# A three-helix minibinder for RNA pyrophosphohydrolase

A tryptophan marked the binding site on RNA pyrophosphohydrolase, its broad indole ring set on a helical surface among arginines and a lysine. Every structure and outcome described here was computed, and none rests on a binding measurement.

Target sequence: MIDGDGFRPNVGIVICNRNGQVLWARRYGQHSWQFPQGGVDDGETPEQAMFRELYEEIGLKQDDVTILATSRNWLKYRLPKRLIRWESKPVCIGQKQKWFLLRLDAAKEACIQFGCHGQPEFDDWRWVSYWYPVRQVVSFKREVYRRVMKEFAAIAMPYLPPVAKKEPRRKGYR

Starting binder: MSLSDLARSYEPFIEDALENGPRTEAQYRHADEYFDLLFDLEEEGEPAPPELFTRLAQIIYEMR

The two are predicted to dock like this:
Amino acid sequence: MIDGDGFRPNVGIVICNRNGQVLWARRYGQHSWQFPQGGVDDGETPEQAMFRELYEEIGLKQDDVTILATSRNWLKYRLPKRLIRWESKPVCIGQKQKWFLLRLDAAKEACIQFGCHGQPEFDDWRWVSYWYPVRQVVSFKREVYRRVMKEFAAIAMPYLPPVAKKEPRRKGYR
Amino acid sequence: MSLSDLARSYEPFIEDALENGPRTEAQYRHADEYFDLLFDLEEEGEPAPPELFTRLAQIIYEMR
Repeated sequence: MIDGDGFRPNVGIVICNRNGQVLWARRYGQHSWQFPQGGVDDGETPEQAMFRELYEEIGLKQDDVTILATSRNWLKYRLPKRLIRWESKPVCIGQKQKWFLLRLDAAKEACIQFGCHGQPEFDDWRWVSYWYPVRQVVSFKREVYRRVMKEFAAIAMPYLPPVAKKEPRRKGYR
Repeated sequence: MSLSDLARSYEPFIEDALENGPRTEAQYRHADEYFDLLFDLEEEGEPAPPELFTRLAQIIYEMR
């Protein structure tokens, strides 16, 4: 339901691994990539909406992930003026989003599945470095992505070695 | 003052927090301001190491 200021409630999902990376998904039939997101239906809590969207868009079930954090505040973005339908009642001028940080372990990557409930929202996915999405997302979402990633960084990456003192060495997975 | 000069002016105030962790509200605020300046600089073609953004974000949201 659009609120009194014209914002539609929505949820966004950041899925991380243990290597400082986040899941980045390509919109079906398009060149654009984004985090999973979707509207909050009437009668849903944001968490209920988040798990519904997680399954519908990515095929992951509640037991496949761990919730690490939720954003403290609703984060708003405005639609570009050309996308606003001024004739609508009520007029929607933007979205307000509650964000969730989830952990997906390597053993559960095989559970990712598009199209498990009709027309898929996404058709590809990959791990990208933690800050990459802030640089790549469409411009009107960029401020929200920056705020989300800033808030979740300490939890998604609880410790990194000092940048200036990490010496190159072989690691099993790196 | 250029954006680069402004961001550089934060470096003396950030060094202690980066090395020893934040202890004052001013250090938290400076880290938050510096983070945003670095992203603005990156959009202007002056990138910073990803690890610096991560470290600043950890400082900003460290349990207090």

The binder's second and third helices faced this tryptophan, W131, and the nearby R135, R146 and K150. Each trial changed the parent sequence, meaning the best design up to that point. All changes were made in the binder, and the contact partners named for its residues belong to the target.

Trial 1. F35→M + D36→E + A57→N altered both contact helices. F35 had rested against W131, R146 and K150, D36 had formed salt bridges with R146 and K150, and A57 had touched W131 and K150. Given these changes, the binder was predicted to bind far worse. No reliable pose emerged. A larger, polar asparagine may have fitted poorly beside the indole, though any of the changes could have been responsible.

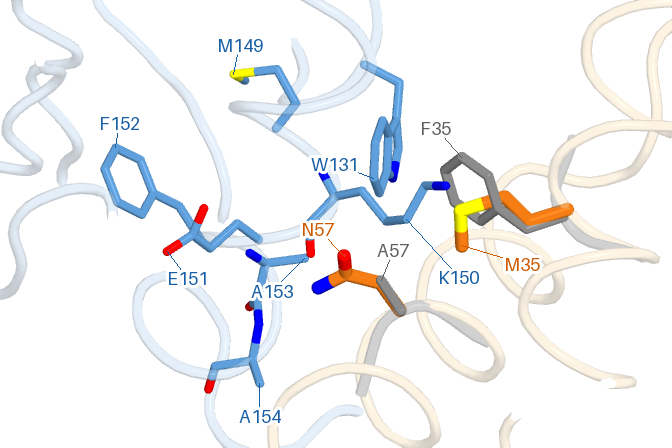
A57→N and F35→M overlaid on the parent's pose near W131 and K150, with old side chains gray, new ones orange and target residues blue. Each close-up shows one of several predicted models, with close polar atoms joined by dashes; the text counts only contacts that most of the models share.

Trial 2. D32→Q + D36→E replaced helix 2 aspartates that had both paired with K150, D36 also reaching R146. Once these were made, the modelled grip was far looser than the parent's. The complex could not be placed with confidence. Glutamine removed a charge and glutamate moved another outward by one carbon, so either charge or reach may have mattered.

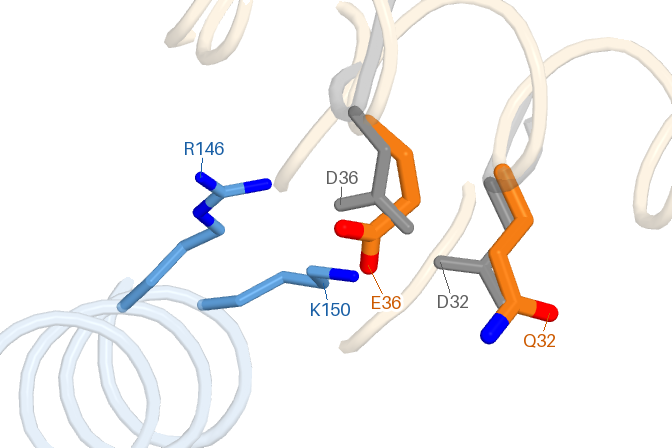
D36→E and D32→Q overlaid on the parent's pose beside R146 and K150.

Trial 3. D32→W + D36→Y + T54→V changed the same aspartates along with T54 on helix 3, which had hydrogen-bonded to W131 and leaned on M157. With these applied, predicted contact weakened greatly, leaving no dependable pose. The aromatic rings could not form salt bridges, and valine, although shaped like threonine, had no hydroxyl to offer W131.

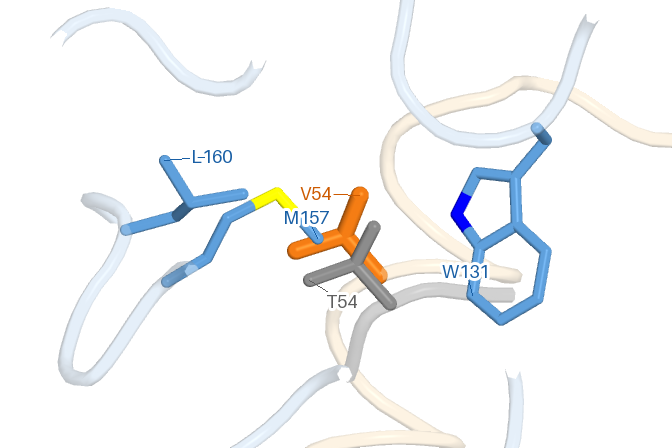
T54→V overlaid on the parent's pose near W131, M157 and L160.

Trial 4. P50→I + Y61→W acted on helix 3, where P50 had grazed W131 and Y61 had lain against K150 and E151. For this variant, computed binding strength shrank, and its placement was uncertain. Tryptophan may have been too bulky, or the start of the helix may have suited proline better.

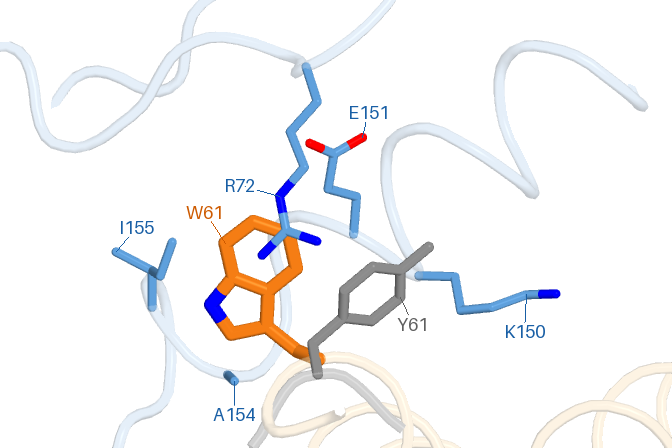
Y61→W overlaid on the parent's pose near K150, E151 and A154.

Trial 5. D32→E + Y61→R lengthened the acid paired with K150 and replaced the ring lying on K150 and E151. The mutant's predicted binding was greatly diminished, with no trustworthy pose. Arginine might have paired with E151, but it also brought positive charge toward K150, and the longer acid may have been misaligned.

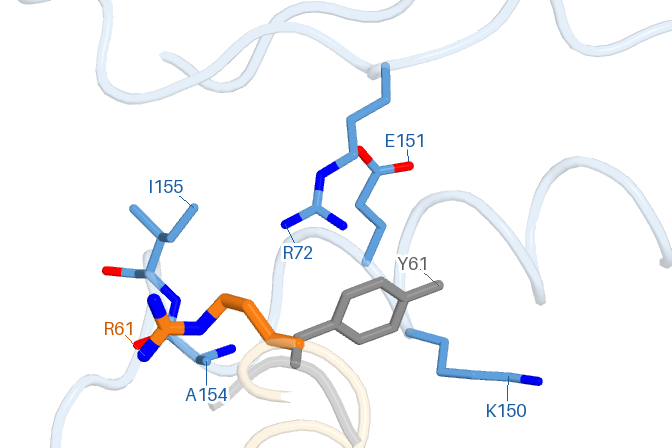
Y61→R overlaid on the parent's pose near R72, K150 and E151.

Trial 6. T54→A + Q58→E + E62→A ran along helix 3. T54 had engaged W131 and M157, Q58 had touched A154 and hydrogen-bonded to the M157 backbone, and E62 had no regular partner. Adding these changes made expected binding much weaker, and no convincing pose remained. Alanine lacked the hydroxyl, while glutamate, unlike glutamine, could not donate a hydrogen bond to a backbone carbonyl, so both were plausible causes.

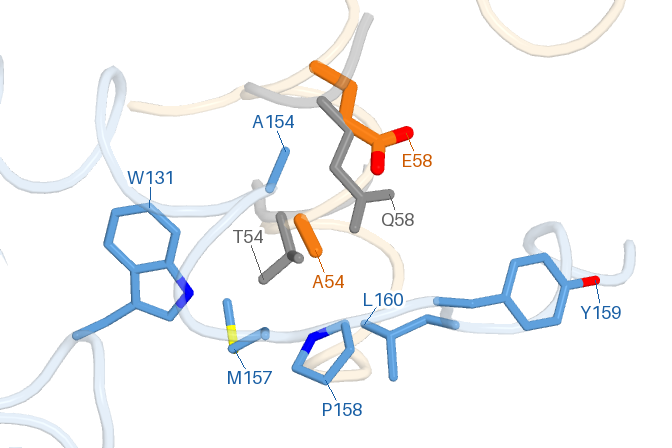
Q58→E and T54→A with W131, A154 and M157.

Trial 7. E51→P + I60→Q changed a helix 3 residue with no lasting target contact and another that had rested on K150. With this pair, the binder was predicted to bind far worse and found no settled position. Lysine has a hydrocarbon stem beneath its charge, which glutamine probably covered less well than isoleucine. The proline may also have disturbed the helix.

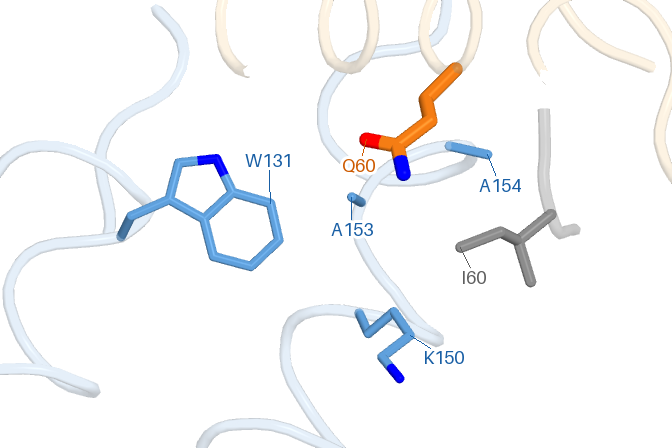
I60→Q overlaid on the parent's pose near W131, K150 and A153.

Trial 8. E42→K + I60→P replaced the helix 2 glutamate that had lain along R135 in a salt bridge, and the isoleucine on K150. Once these were made, the computed grip loosened sharply, and the pose was unresolved. Lysine presumably repelled R135, and proline, lacking a backbone amide hydrogen, could have broken helix 3.

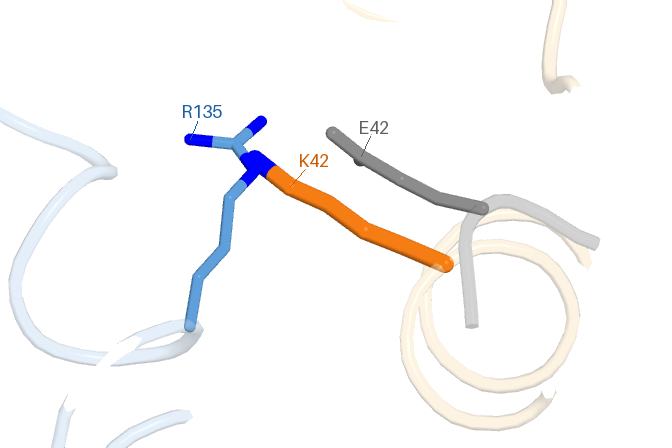
E42→K overlaid on the parent's pose beside R135.

Trial 9. F53→L + Y61→K exchanged the helix 3 rings that had met W131 and the K150–E151 pair, respectively. With these applied, modelled contact weakened, and no firm pose was obtained. Leucine may have covered the indole less fully than phenylalanine, while lysine put a like charge near K150.

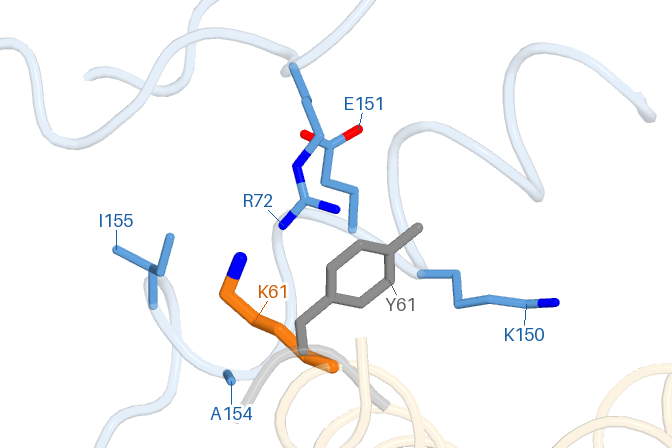
Y61→K with R72, K150 and E151.

Trial 10. F53→I + T54→A + Y61→R changed neighbouring partners of W131, one of which also touched M157, together with the tyrosine on K150 and E151. For this variant, predicted binding strength fell steeply, without a credible pose. Losing both a ring and a hydroxyl at W131 was a likely cause, although the arginine had also appeared in trial 5.

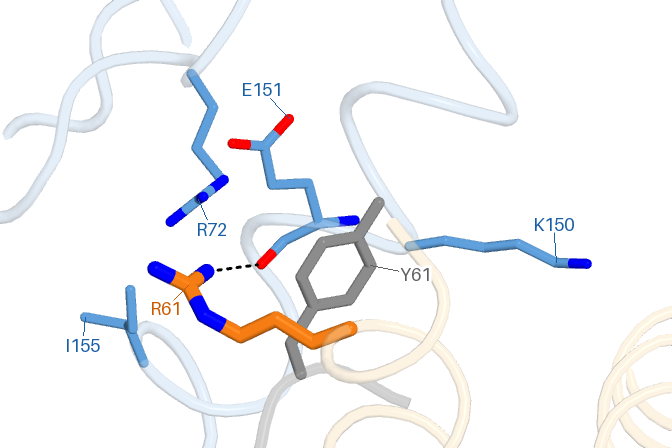
Y61→R with R72, K150, E151 and I155.

Trial 11. F35→L + F39→I replaced phenylalanines a turn apart on helix 2. F35 had touched W131, R146 and K150, and F39 had covered W131 and V134. The mutant's computed binding was severely diminished, and its position was left in doubt. Hydrophobic character alone evidently did not suffice, perhaps because the smaller side chains filled this patch poorly.

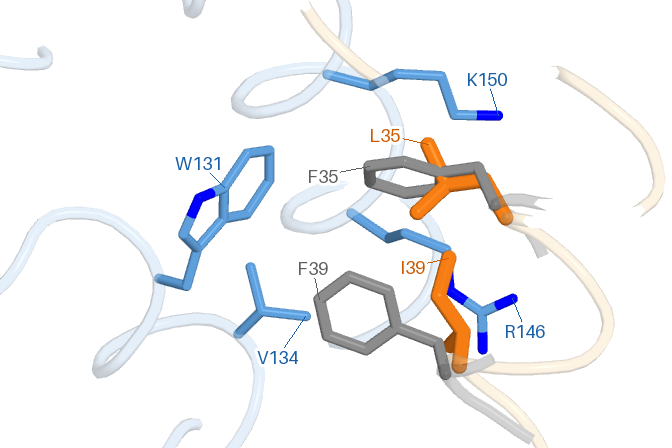
F39→I and F35→L overlaid on the parent's pose near W131, V134, R146 and K150.

Trial 12. E43→L + Q58→R + Y61→H spanned both helices. E43 had only brushed R142 and R146, Q58 had met A154 and the M157 backbone, and Y61 had lain on K150 and E151. Adding these changes made predicted binding tighter, and the variant became the parent sequence. In a shifted pose, L43 settled against R142, R58 kept the glutamine's contacts, and H61 lay on A154 and I155, while A57 left K150. Leucine probably suited the arginine's hydrocarbon stem, and the compact histidine a nonpolar patch, but their contributions could not be separated from that of R58.

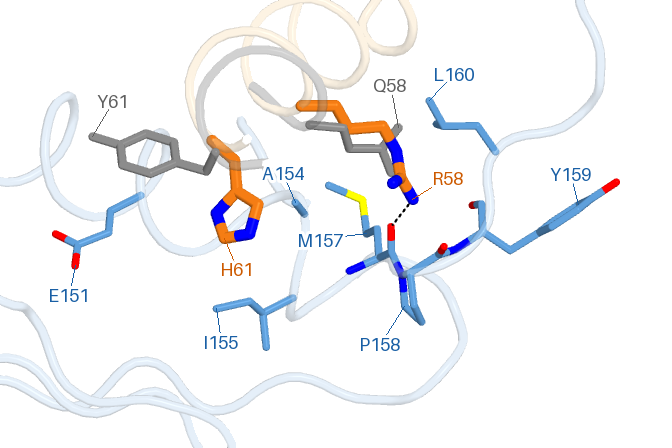
Q58→R and Y61→H with A154, I155 and M157.

Trial 13. D36→W + L43→I replaced the aspartate bridging R146 and K150 and the new leucine on R142. Given these changes, the binder was predicted to bind far worse, with no well-defined pose. Every variant lacking D36 had fared very poorly, which suggested a need for a short acid there, although it was never changed alone.

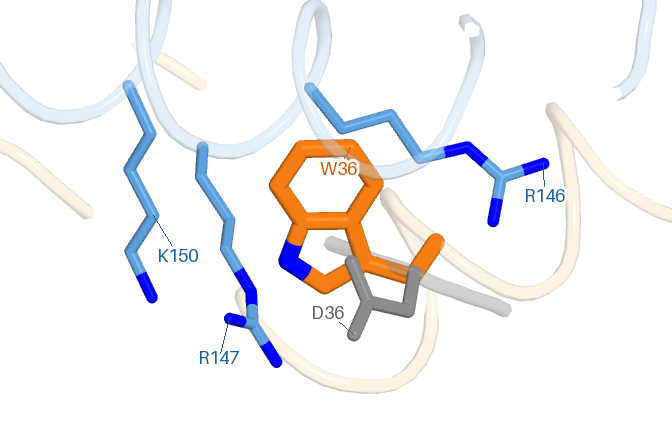
D36→W with R146, R147 and K150.

Trial 14. F39→Y + T54→S + I60→V made conservative exchanges. In this parent, F39 had touched V134 and R146, T54 had bonded to W131 and touched M157 and L160, and I60 had rested on K150. Once the changes were made, the modelled grip was looser. Y39 kept the ring's contacts and added a hydrogen bond to the V134 backbone, and A57 regained K150. However, S54 retained only the bond to W131, and V60 scarcely reached K150. The lost nonpolar contact apparently outweighed the gains.

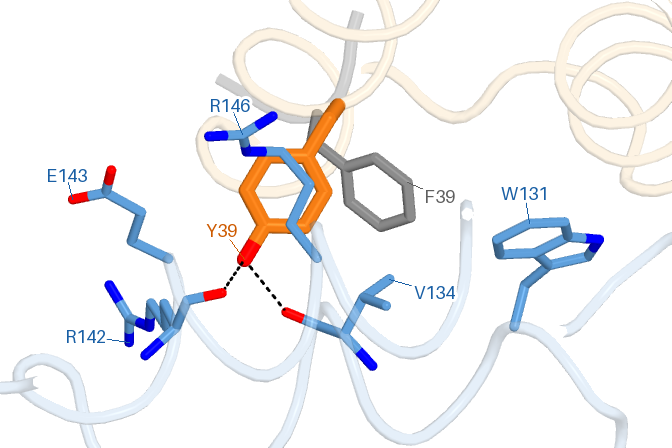
F39→Y with W131, V134 and R146.

Trial 15. E42→L + T54→S changed the acid paired with R135 and the threonine among W131, M157 and L160. With these applied, predicted contact weakened greatly, and no pose could be relied on. Serine had been compatible with a defined pose in trial 14, which pointed tentatively to the loss of negative charge beside R135.

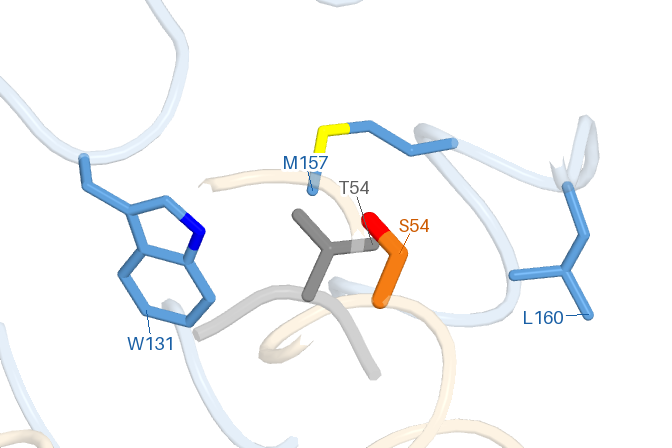
T54→S with W131, M157 and L160.

Trial 16. E42→D + I60→L shortened the acid paired with R135 and moved the branch point of the side chain on K150. For this variant, computed binding strength grew, and it became the parent sequence. The pose shifted, with L60 still on K150 and D42 touching R135 without the salt bridge. These contacts did not explain the gain, though leucine's greater preference for helices may have helped.

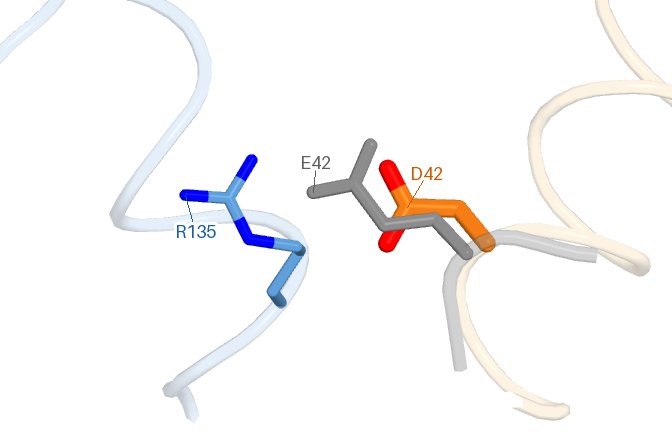
E42→D beside R135.

Trial 17. F35→I + L37→I changed, on helix 2, the ring against W131, R146 and K150 and a leucine with no consistent target contact. The mutant's predicted binding was enhanced, and both changes were kept. The pose moved again: I35 touched only K150, which F39 now also reached, while D36 lost its bridge to R146 and D42 no longer lay along R135. The contacts gave no clear reason for the improvement. Unlike trial 11, this trial left F39 intact, which may have allowed a smaller residue at 35.

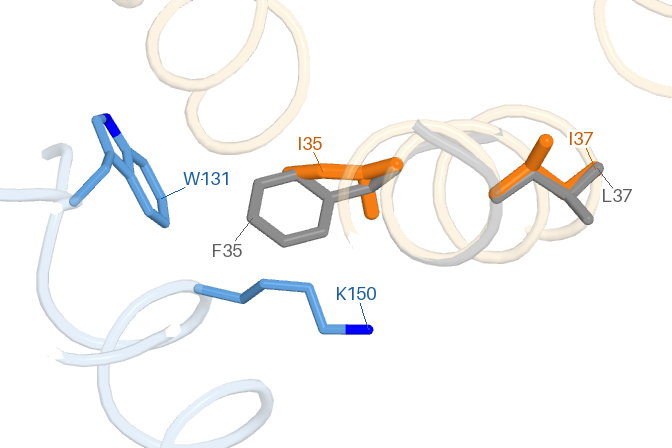
F35→I and L37→I near W131 and K150, with the old binder overlaid on the new pose.

The design from trial 17 was the best overall, carrying F35→I + L37→I + E42→D + E43→L + Q58→R + I60→L + Y61→H. It was predicted to bind far better than the starting binder, through a confidently modelled interface.

Final binder: MSLSDLARSYEPFIEDALENGPRTEAQYRHADEYIDILFDLDLEGEPAPPELFTRLARILHEMR

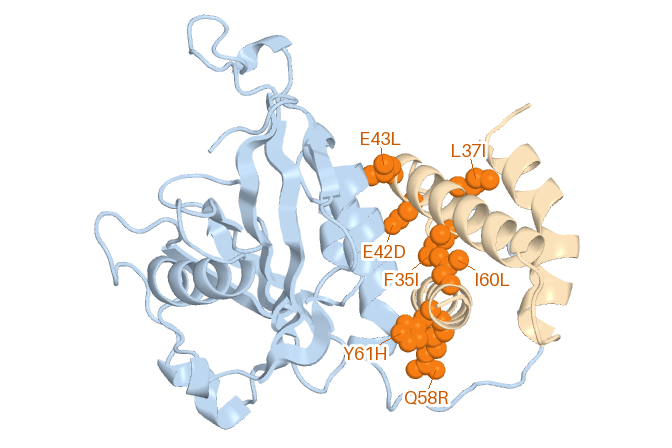
The final complex, with the target pale blue, the binder pale orange and side chains that differ from the start as orange spheres.

Because changes always came in groups, the preferences at single positions remained inferences. The predictions favored enclosing the target's W131 with the binder's aromatic F39 and F53, a small A57, and T54, which offered both a hydroxyl to W131 and nonpolar contact with M157. They also favored acids facing the basic residues: in the final model, binder D32 and D36 formed salt bridges with K150, D40 with R146, and D42 with R135.

Around this core, the predictions favored nonpolar side chains along the target's long basic ones, with I35 on K150 and L43 on R135 and R142. On helix 3 they favored leucine at 60, a hydrogen-bond donor at 58 for the M157 backbone, and a compact histidine at 61 against A154 and I155. They weighed against variants that replaced the aspartates at 32 or 36, removed the charge at 42, gave up the ring at 39 or 53, substituted T54, or placed a polar residue at 57 or 60, a new proline in helix 3, or tryptophan, lysine or arginine at 61.